A binder for this site on a bacterial tRNA (guanosine(18)-2'-O)-methyltransferase has a mixed surface to cover. Greasy and aromatic side chains lie among charged and polar ones, so it must bury the first kind without leaving the second short of partners. Our starting point is an 84-residue helical minibinder that meets the target with its first two helices. Every structure and binding outcome here is computed; none is measured.

The target sequence: MKTDQEILEYLLTYATENKQELFKEVIEHRTNHITVVLEDIFQPHNASAVLRSCDVFGIQNVHIIENYNKYKLNPKVVMGASKWINITKYNGKEDNTLRCINQLKEQGYKIIATTPHEKDFLISEIPLEQKTALLFGTELQGLSKIALENADGFVKIPMYGFTESLNISVSAAISLYEISKRLKNSTINWQLTDEEKLQQMLIWTKKIVKRSDLLINKFNTSVE

The starting binder: NREADIALANQYYSAAYRILEYLRDQPDPNEEDAKAAYALLQAQSDFSMYVEMDDDEELARALRRLKRVGRSFSRLMRRRYGVF

Here is the predicted structure of the unmutated complex.
Amino acid sequence: MKTDQEILEYLLTYATENKQELFKEVIEHRTNHITVVLEDIFQPHNASAVLRSCDVFGIQNVHIIENYNKYKLNPKVVMGASKWINITKYNGKEDNTLRCINQLKEQGYKIIATTPHEKDFLISEIPLEQKTALLFGTELQGLSKIALENADGFVKIPMYGFTESLNISVSAAISLYEISKRLKNSTINWQLTDEEKLQQMLIWTKKIVKRSDLLINKFNTSVE
Amino acid sequence: NREADIALANQYYSAAYRILEYLRDQPDPNEEDAKAAYALLQAQSDFSMYVEMDDDEELARALRRLKRVGRSFSRLMRRRYGVF
């Protein structure tokens, strides 16, 4: 059977040269060293803005916890950014927050809760040597008790002269800007591995190549 | 009209992200410029909320603020970086 690398090379022949070049450039700036968790976010513009921040700052994986609210997007805000981000939803019958957190810890992520009140760190001070998941809560109530109790640490978003609380989407943008800046100025191996790049390139290419499932089947059966 | 206003808001939103992406890659980025981008993101977020709520009075107010913040941002970026 054909390898994933062979399948990718085959499918790319059906994409424009501009798209191929874009994918090859963008993949080098993506990271799994940082991931984002949205717990029960409900306003479409907020979810959309966070995903746009993730795309801009190279955060490849986003985790959506749906205990009480279904995640929704505003197309006029997200502007297609969600197409390029891997989204994992946790919307089973019970303990979605705990399941998400435990799965991320099992993958080696330190769980850092964002909060307006208590802090172990300012965003500029978070140790980044370990892979880190940033948790953002609902617009009205913040993070759940379960999320706060199972976090490894807390970070407070700095306030820069605002007389009102920052919107959750702006808080995410500030956080990801600061963290991505620190990662790019560090010695941390934050880029995707070769295997992660291969798998991500396949995901993106399958999304833009019409009938990719049929083309893959045809390619796999062409053993002669 | 509303479609034109949404398009303008998206132009400002994109500009804010472009400057933050640029500043992220600078060795000593200007914090004032980052804060200007944050203000624009906040103004756009408020505008988008009122579009979703379909509240014409608050939408008009949010749009006026977005335009004011957007013009101030554009003037700063032009002065600081030229065409942006």
């Amino acid at each position: 059977m054909k390898t994933d690398q062979e399948i990718l090379e085959y499918l790319l022949t059906y994409a424009t040269e501009n798209k191929q070049e874009l994918f090859k450039e963008v993949i080098e700036h993506r990271t799994n060293h940082i991931t984002v968790v949205l717990e029960d976010i409900f306003q479409p513009h907020n979810a959309s803005a966070v995903l746009r921040s993730c795309d801009v700052f190279g955060i490849q994986n986003v985790h959506i916890i749906e205990n009480y609210n279904k995640y929704k997007l505003n197309p006029k805000v997200v502007m297609g950014a969600s197409k390029w981000i891997n989204i994992t939803k946790y919307n089973g019958k019970e303990d979605n927050t705990l399941r998400c957190i435990n799965q991320l810890k099992e993958q080696g992520y330190k769980i850092i809760a964002t909060t307006p009140h208590e802090k172990d760190f300012l965003i500029s001070e978070i140790p980044l040597e370990q892979k880190t998941a940033l948790l953002f809560g609902t617009e009205l109530q913040g993070l759940s008790k379960i999320a706060l109790e199972n976090a490894d640490g807390f970070v407070k978003i700095p306030m820069y002269g605002f007389t009102e609380s920052l919107n959750i989407s702006v808080s995410a943008a500030i956080s990801l800007y600061e963290i991505s800046k620190r990662l790019k100025n560090s010695t941390i191996n934050w880029q995707l591995t070769d295997e992660e790049k291969l798998q991500q390139m396949l995901i993106w290419t399958k999304k833009i190549v019409k009938r990719s499932d049929l083309l893959i089947n045809k390619f796999n059966t062409s053993v002669e | 009209n509303r479609e034109a206003d949404i398009a303008l808001a998206n132009q400002y939103y994109s500009a804010a992200y472009r400057i933050l992406e640029y500043l992220r890659d600078q060795p000593d980025p200007n914090e004032e410029d980052a804060k200007a981008a944050y203000a624009l993101l906040q103004a756009q977020s408020d505008f988008s909320m009122y579009v979703e709520m379909d509240d014409d009075e608050e939408l008009a107010r949010a749009l006026r603020r977005l335009k004011r913040v957007g013009r101030s941002f554009s003037r700063l970026m032009r002065r600081r970086y030229g065409v942006f």

## Tyr17 and Ser45

Does changing tyrosine 17 to phenylalanine and serine 45 to arginine reduce binding? Tyr17, on the binder's first helix, lies against target Arg52, Ser53 and Val56, hydrogen-bonding to Ser53 and the Ala49 backbone. Ser45, on the second helix, hydrogen-bonds to target Asn167.

Yes, predicted binding falls sharply, and no reliable pose emerges. The missing hydroxyl or the bulky arginine could be responsible; this variant cannot separate them.

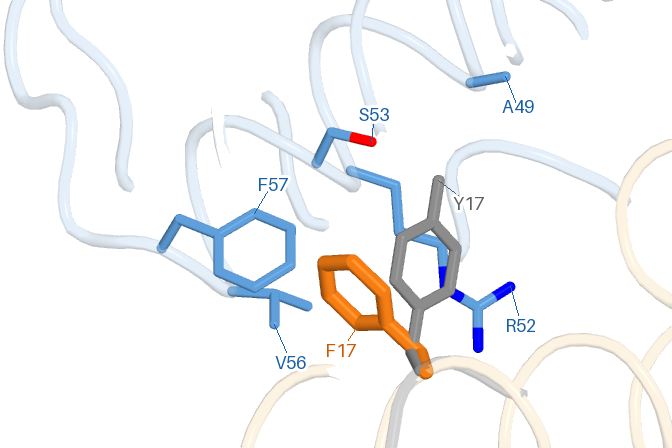
Tyrosine 17 to phenylalanine, laid onto the earlier pose near target Arg52, Ser53 and Val56, with the old side chain gray, the new one orange and target residues blue. In every panel, a dashed line is a polar contact in that particular model; the text counts only contacts that most of the models share.

## Met49

Can I order methionine 49 to asparagine without worrying about losing binding? This second-helix methionine rests on target His45.

Yes, binding should hold steady. Asn49 touches target Gln43 and hydrogen-bonds to target Asn46, while binder Ser45 loses its hydrogen bond. The gains and losses seem to cancel, and the starting design stays.

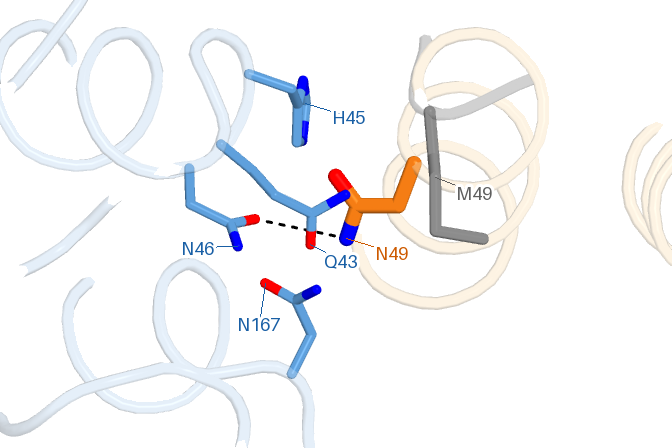
Methionine 49 to asparagine, with target Gln43, His45 and Asn46.

## Ser14 and Glu52

Do serine 14 to asparagine and glutamate 52 to lysine give better affinity than the running best has? Ser14 hydrogen-bonds to target Arg52. The binder's Glu52 sits against target Pro44 and His45, hydrogen-bonding to Asn74 and to His45's side chain and backbone.

No, predicted affinity is far poorer, with no trustworthy pose. Lysine cannot accept hydrogen bonds as glutamate does, a plausible cause, though Asn14 may contribute.

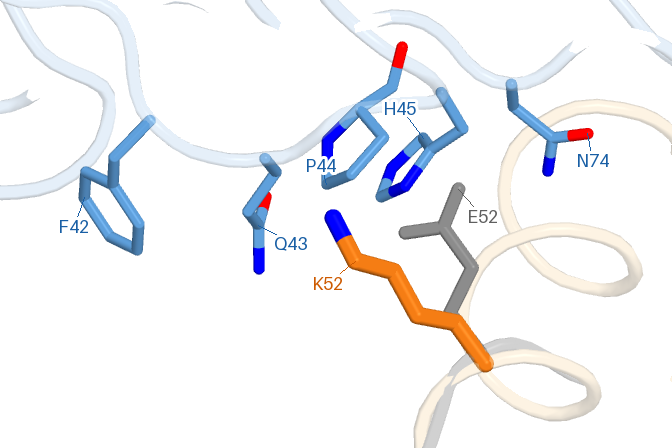
Glutamate 52 to lysine, laid onto the earlier pose near target Pro44, His45 and Asn74.

## Asp25

What's the binding verdict on aspartate 25 to arginine? This first-helix aspartate forms a salt bridge with target Lys184.

Unfavorable: predicted binding is much weaker, and the binder finds no convincing placement. The edit probably turns an attraction into a repulsion between positive charges.

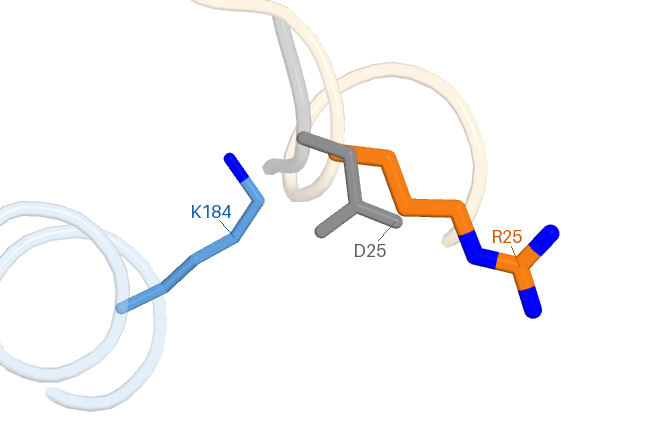
Aspartate 25 to arginine, with target Lys184.

## Leu23 and Ser45

Does binding get worse or better with leucine 23 to valine and serine 45 to histidine? Leu23 leans on target Tyr177, and Ser45 bonds to target Asn167.

Much worse, most likely, and the pose is uncertain. Both variants that enlarge Ser45 have now fared badly, which suggests crowding, but each carries a second edit.

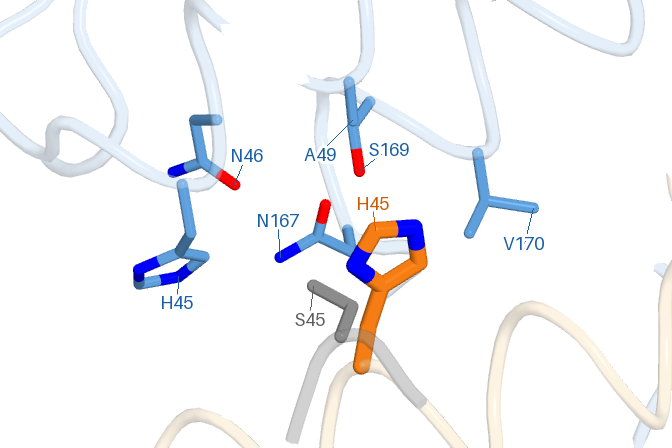
Serine 45 to histidine, near target His45, Asn167 and Val170.

## Glu21

Is glutamate 21 to arginine expected to enhance or reduce affinity? Glu21, on the first helix, lies against target Val56.

It is expected to enhance it, and this variant becomes the running best. Arg21 still touches Val56, and a salt bridge appears elsewhere, between binder Glu31 and target Lys181. The benefit may be indirect, since the arginine's own contacts don't explain it.

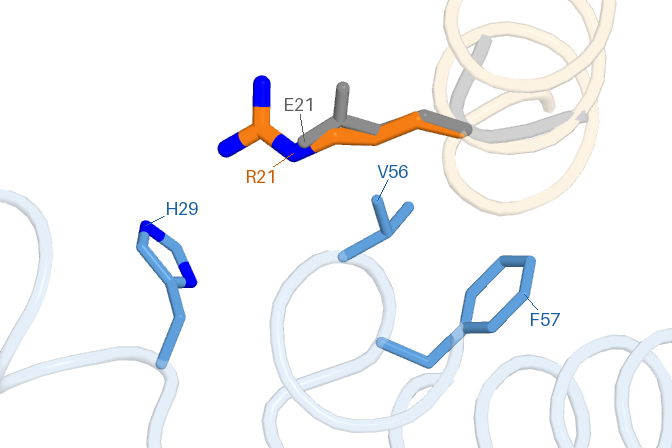
Glutamate 21 to arginine, with target His29, Val56 and Phe57.

## Leu23 and Glu31

Does changing leucine 23 to methionine and glutamate 31 to phenylalanine reduce binding? Leu23 touches target Tyr177. Glu31, on the second helix, pairs with target Lys181, though it also sits near the like-charged Glu178.

Yes, the predicted loss is large. Met23 keeps the Tyr177 contact, but Phe31 finds no stable partner, and binder Ala34 and Lys35 let go of target Tyr177 and Tyr160. The lost salt bridge is a reasonable suspect, although neither edit is tested alone.

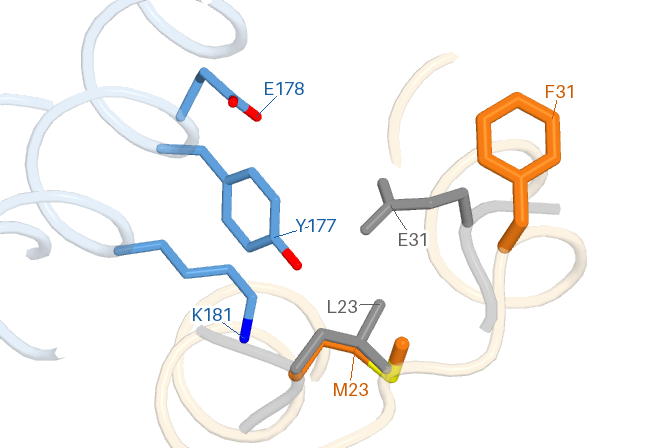
Glutamate 31 to phenylalanine and leucine 23 to methionine, with target Tyr177, Glu178 and Lys181.

## Asp46 and Ser48

Can I order aspartate 46 to tyrosine with serine 48 to phenylalanine without risking binding? Both are on the second helix, where Asp46 has no lasting target contact and Ser48 touches target His45.

Yes, binding should improve, and both edits join Arg21 in the running best. Tyr46 lies against target Glu164, and Phe48 spans His45 and Val77. Binder Gln42 gains hydrogen bonds to target Glu164 and the Ser165 backbone, while Ser45 loses its bond to Asn167. The rings probably bury more surface, and removing an acid near Glu164 may help, but the credit belongs to the pair.

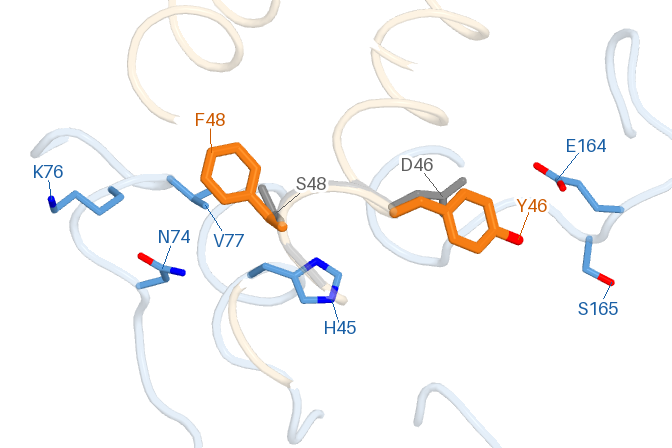
Serine 48 to phenylalanine and aspartate 46 to tyrosine, with target His45, Val77 and Glu164.

## Tyr17

Does tyrosine 17 to phenylalanine, by itself, give better affinity than the running best has? The tyrosine's hydroxyl bonds to target Ser53 and the Ala49 backbone.

No, predicted affinity is about equal, and Tyr17 stays. Phe17 loses both bonds but still covers target Arg52, Ser53 and Val56, so the ring seems to matter more than the hydroxyl. That casts suspicion on Arg45 in the first variant, though the surrounding design has since changed.

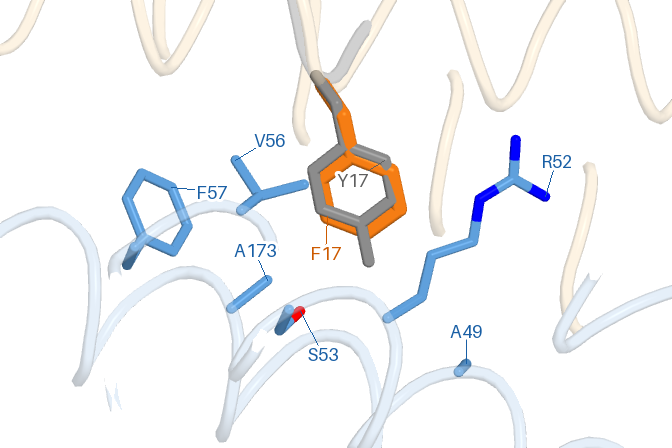
Tyrosine 17 to phenylalanine, with target Ala49, Arg52, Ser53 and Val56.

## Ser14

What's the verdict on serine 14 to aspartate? This first-helix serine hydrogen-bonds to target Arg52.

Indifferent: no real change in predicted binding, so Ser14 stays. Asp14 makes a salt bridge with the same arginine, perhaps gaining only what it pays to shed water.

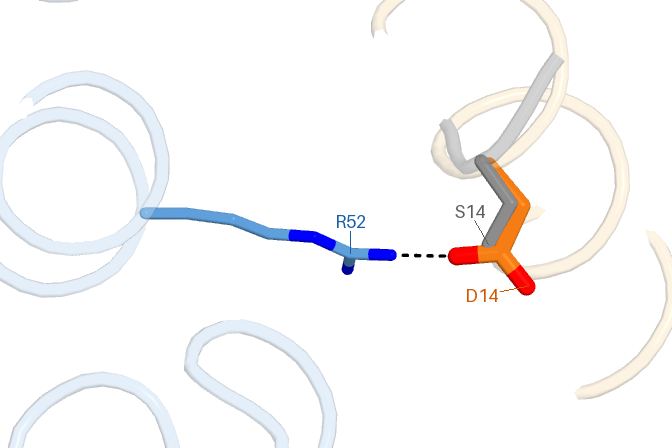
Serine 14 to aspartate, with target Arg52.

## Leu23 and Tyr46

Does binding get worse or better with leucine 23 to valine and tyrosine 46 to arginine? Leu23 contacts target Tyr177, and Tyr46 contacts target Glu164.

Most likely neither, and the running best stands. Val23 only grazes Tyr177, while Arg46 forms a salt bridge with Glu164, which binder Gln42 no longer bonds to. The edits could offset each other. Still, valine is tolerated here, hinting that binder His45 was the problem in its earlier pairing.

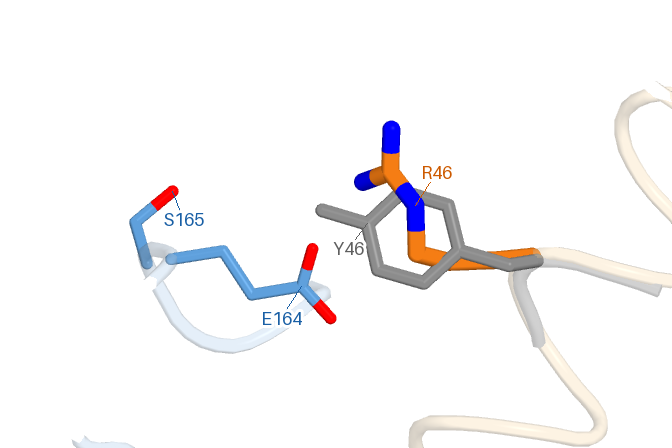
Tyrosine 46 to arginine, with target Glu164 and Ser165.

## Tyr13

Is tyrosine 13 to histidine expected to enhance or reduce affinity? On the first helix, Tyr13 rests against target Arg52 and Val77.

It is expected to do neither, so Tyr13 remains. His13 gives up Val77 but touches target Ala49 and hydrogen-bonds to Arg52, apparently an even trade.

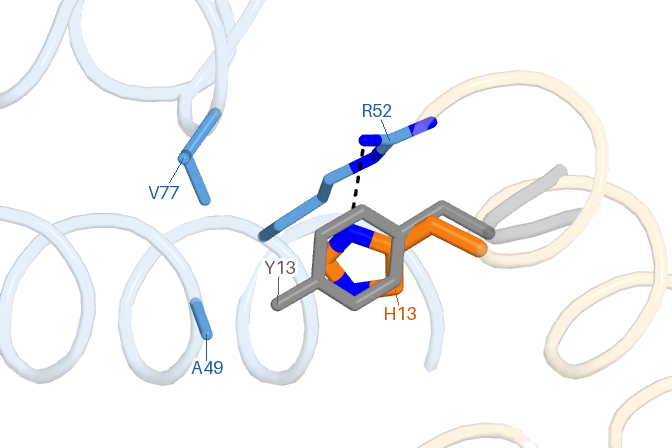
Tyrosine 13 to histidine, with target Ala49, Arg52 and Val77.

## Lys35

Does lysine 35 to arginine reduce binding? This second-helix lysine lies along target Tyr160.

No, predicted binding holds, and the edit is not carried forward. Arg35 makes the same contact, so either long, positive side chain seems able to cover the ring.

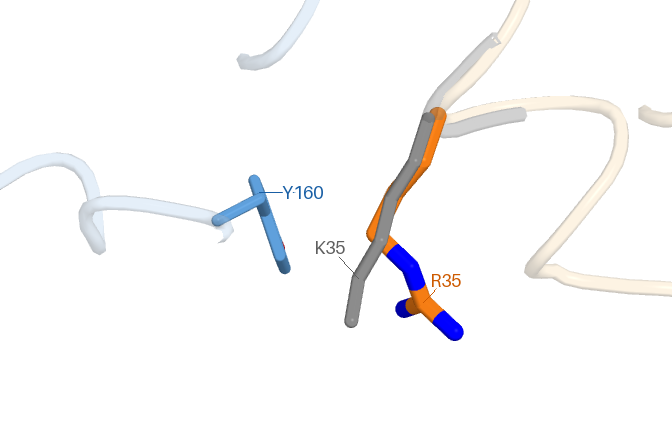
Lysine 35 to arginine, with target Tyr160.

## Ala39 and Glu52

Can I order alanine 39 to leucine with glutamate 52 to isoleucine and keep binding? Ala39, on the second helix, just brushes target Phe162. Glu52 hydrogen-bonds to target Asn74 and the His45 backbone.

No, binding likely drops. Leu39 settles against Phe162, but Ile52 makes neither hydrogen bond and scarcely reaches His45. Both variants that replace Glu52 have fared worse, which points to those bonds without isolating them.

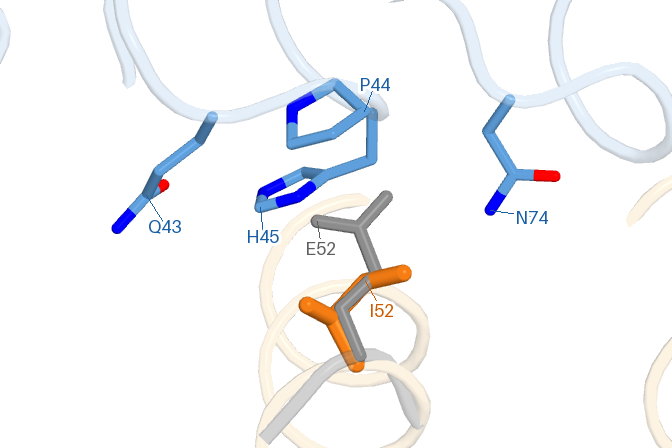
Glutamate 52 to isoleucine, with target Pro44, His45 and Asn74.

## Ala39

Does alanine 39 to tryptophan give better affinity than the running best has? The alanine makes only glancing contact with target Phe162.

No, predicted affinity is about equal, and Ala39 stays. Trp39 reaches target Tyr160 and Leu166, yet the added contact brings no clear gain. With room for so large a residue, Ile52 looks the likelier cause of the previous drop.

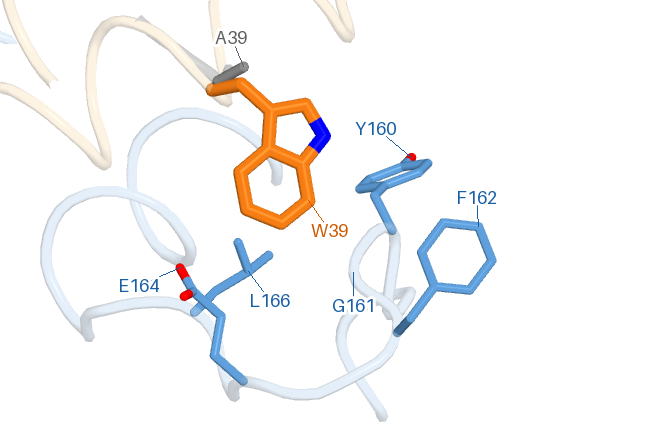
Alanine 39 to tryptophan, with target Tyr160, Phe162 and Leu166.

## Tyr38 to glutamate

What's the binding verdict on tyrosine 38 to glutamate? Tyr38, on the second helix, nestles against target Tyr160 and Ile174.

Unfavorable: predicted binding is far weaker. Glu38 touches both, plus Leu166, and binder Gln42 loses its bonds to target Glu164 and the Asn167 backbone. Burying a charge among these nonpolar side chains is probably costly.

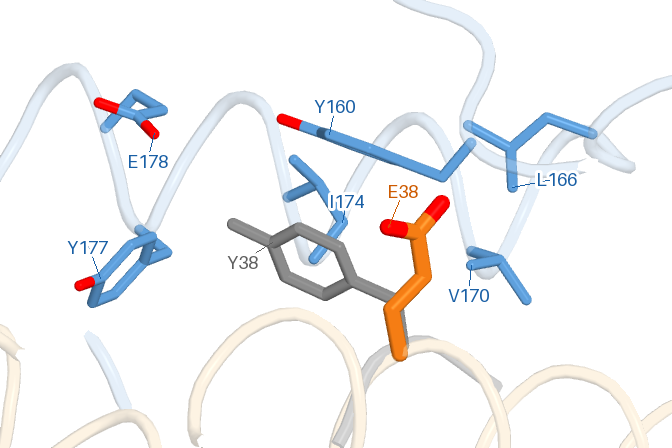
Tyrosine 38 to glutamate, with target Tyr160, Leu166, Ile174 and Glu178.

## Tyr38 to leucine

Does binding get worse or better with tyrosine 38 to leucine? This edit replaces the same ring, beside target Tyr160 and Ile174.

Most likely neither, and Tyr38 stays. Leu38 keeps both contacts and adds target Phe162. Taken with the glutamate result, this suggests the position needs hydrophobic bulk, aromatic or not.

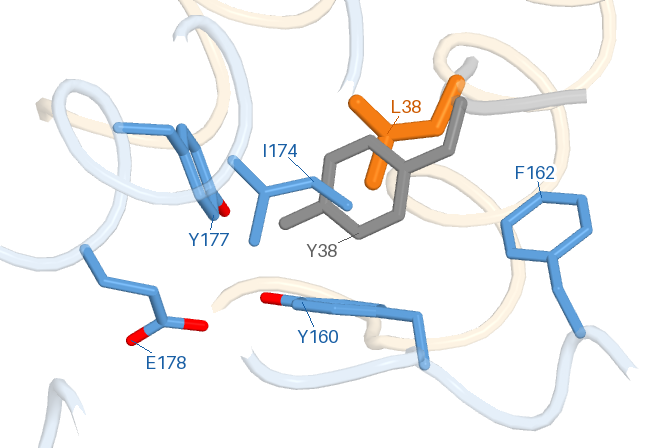
Tyrosine 38 to leucine, with target Tyr160, Phe162 and Ile174.

## What this target wants

The best design overall carries glutamate 21 to arginine, aspartate 46 to tyrosine and serine 48 to phenylalanine. It has a confidently modelled interface and is predicted to bind far better than the start.

The final binder: NREADIALANQYYSAAYRILRYLRDQPDPNEEDAKAAYALLQAQSYFFMYVEMDDDEELARALRRLKRVGRSFSRLMRRRYGVF

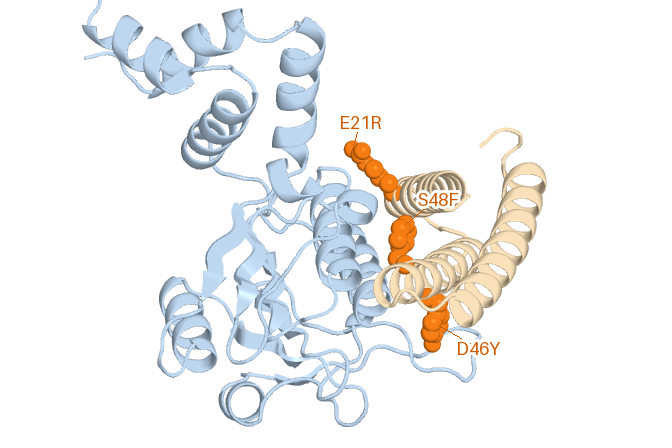
The final complex, with the target pale blue, the binder pale orange and the side chains that differ from the start as orange spheres.

On the binder's first helix, the predictions favor a ring at 17 over target Arg52, Ser53 and Val56, arginine over glutamate at 21, and aspartate at 25 facing target Lys184. Serine or aspartate at 14 can partner target Arg52.

On the second helix, they favor a hydrophobic side chain at 38 against target Tyr160 and Ile174, and the pairing of Tyr46 with Phe48, which covers target Glu164, His45 and Val77. Binder Gln42, never edited, bonds to the target's loop from Glu164 to Asn167. Positions 13, 35, 39 and 49 accept substitutions with little predicted effect.

The clearest things to avoid are a positive charge at 25 and a negative one at 38. Less certainly, because the evidence comes from paired edits, the predictions favor keeping position 45 small, Glu31 available to target Lys181, and Glu52 in place to hydrogen-bond with target His45 and Asn74.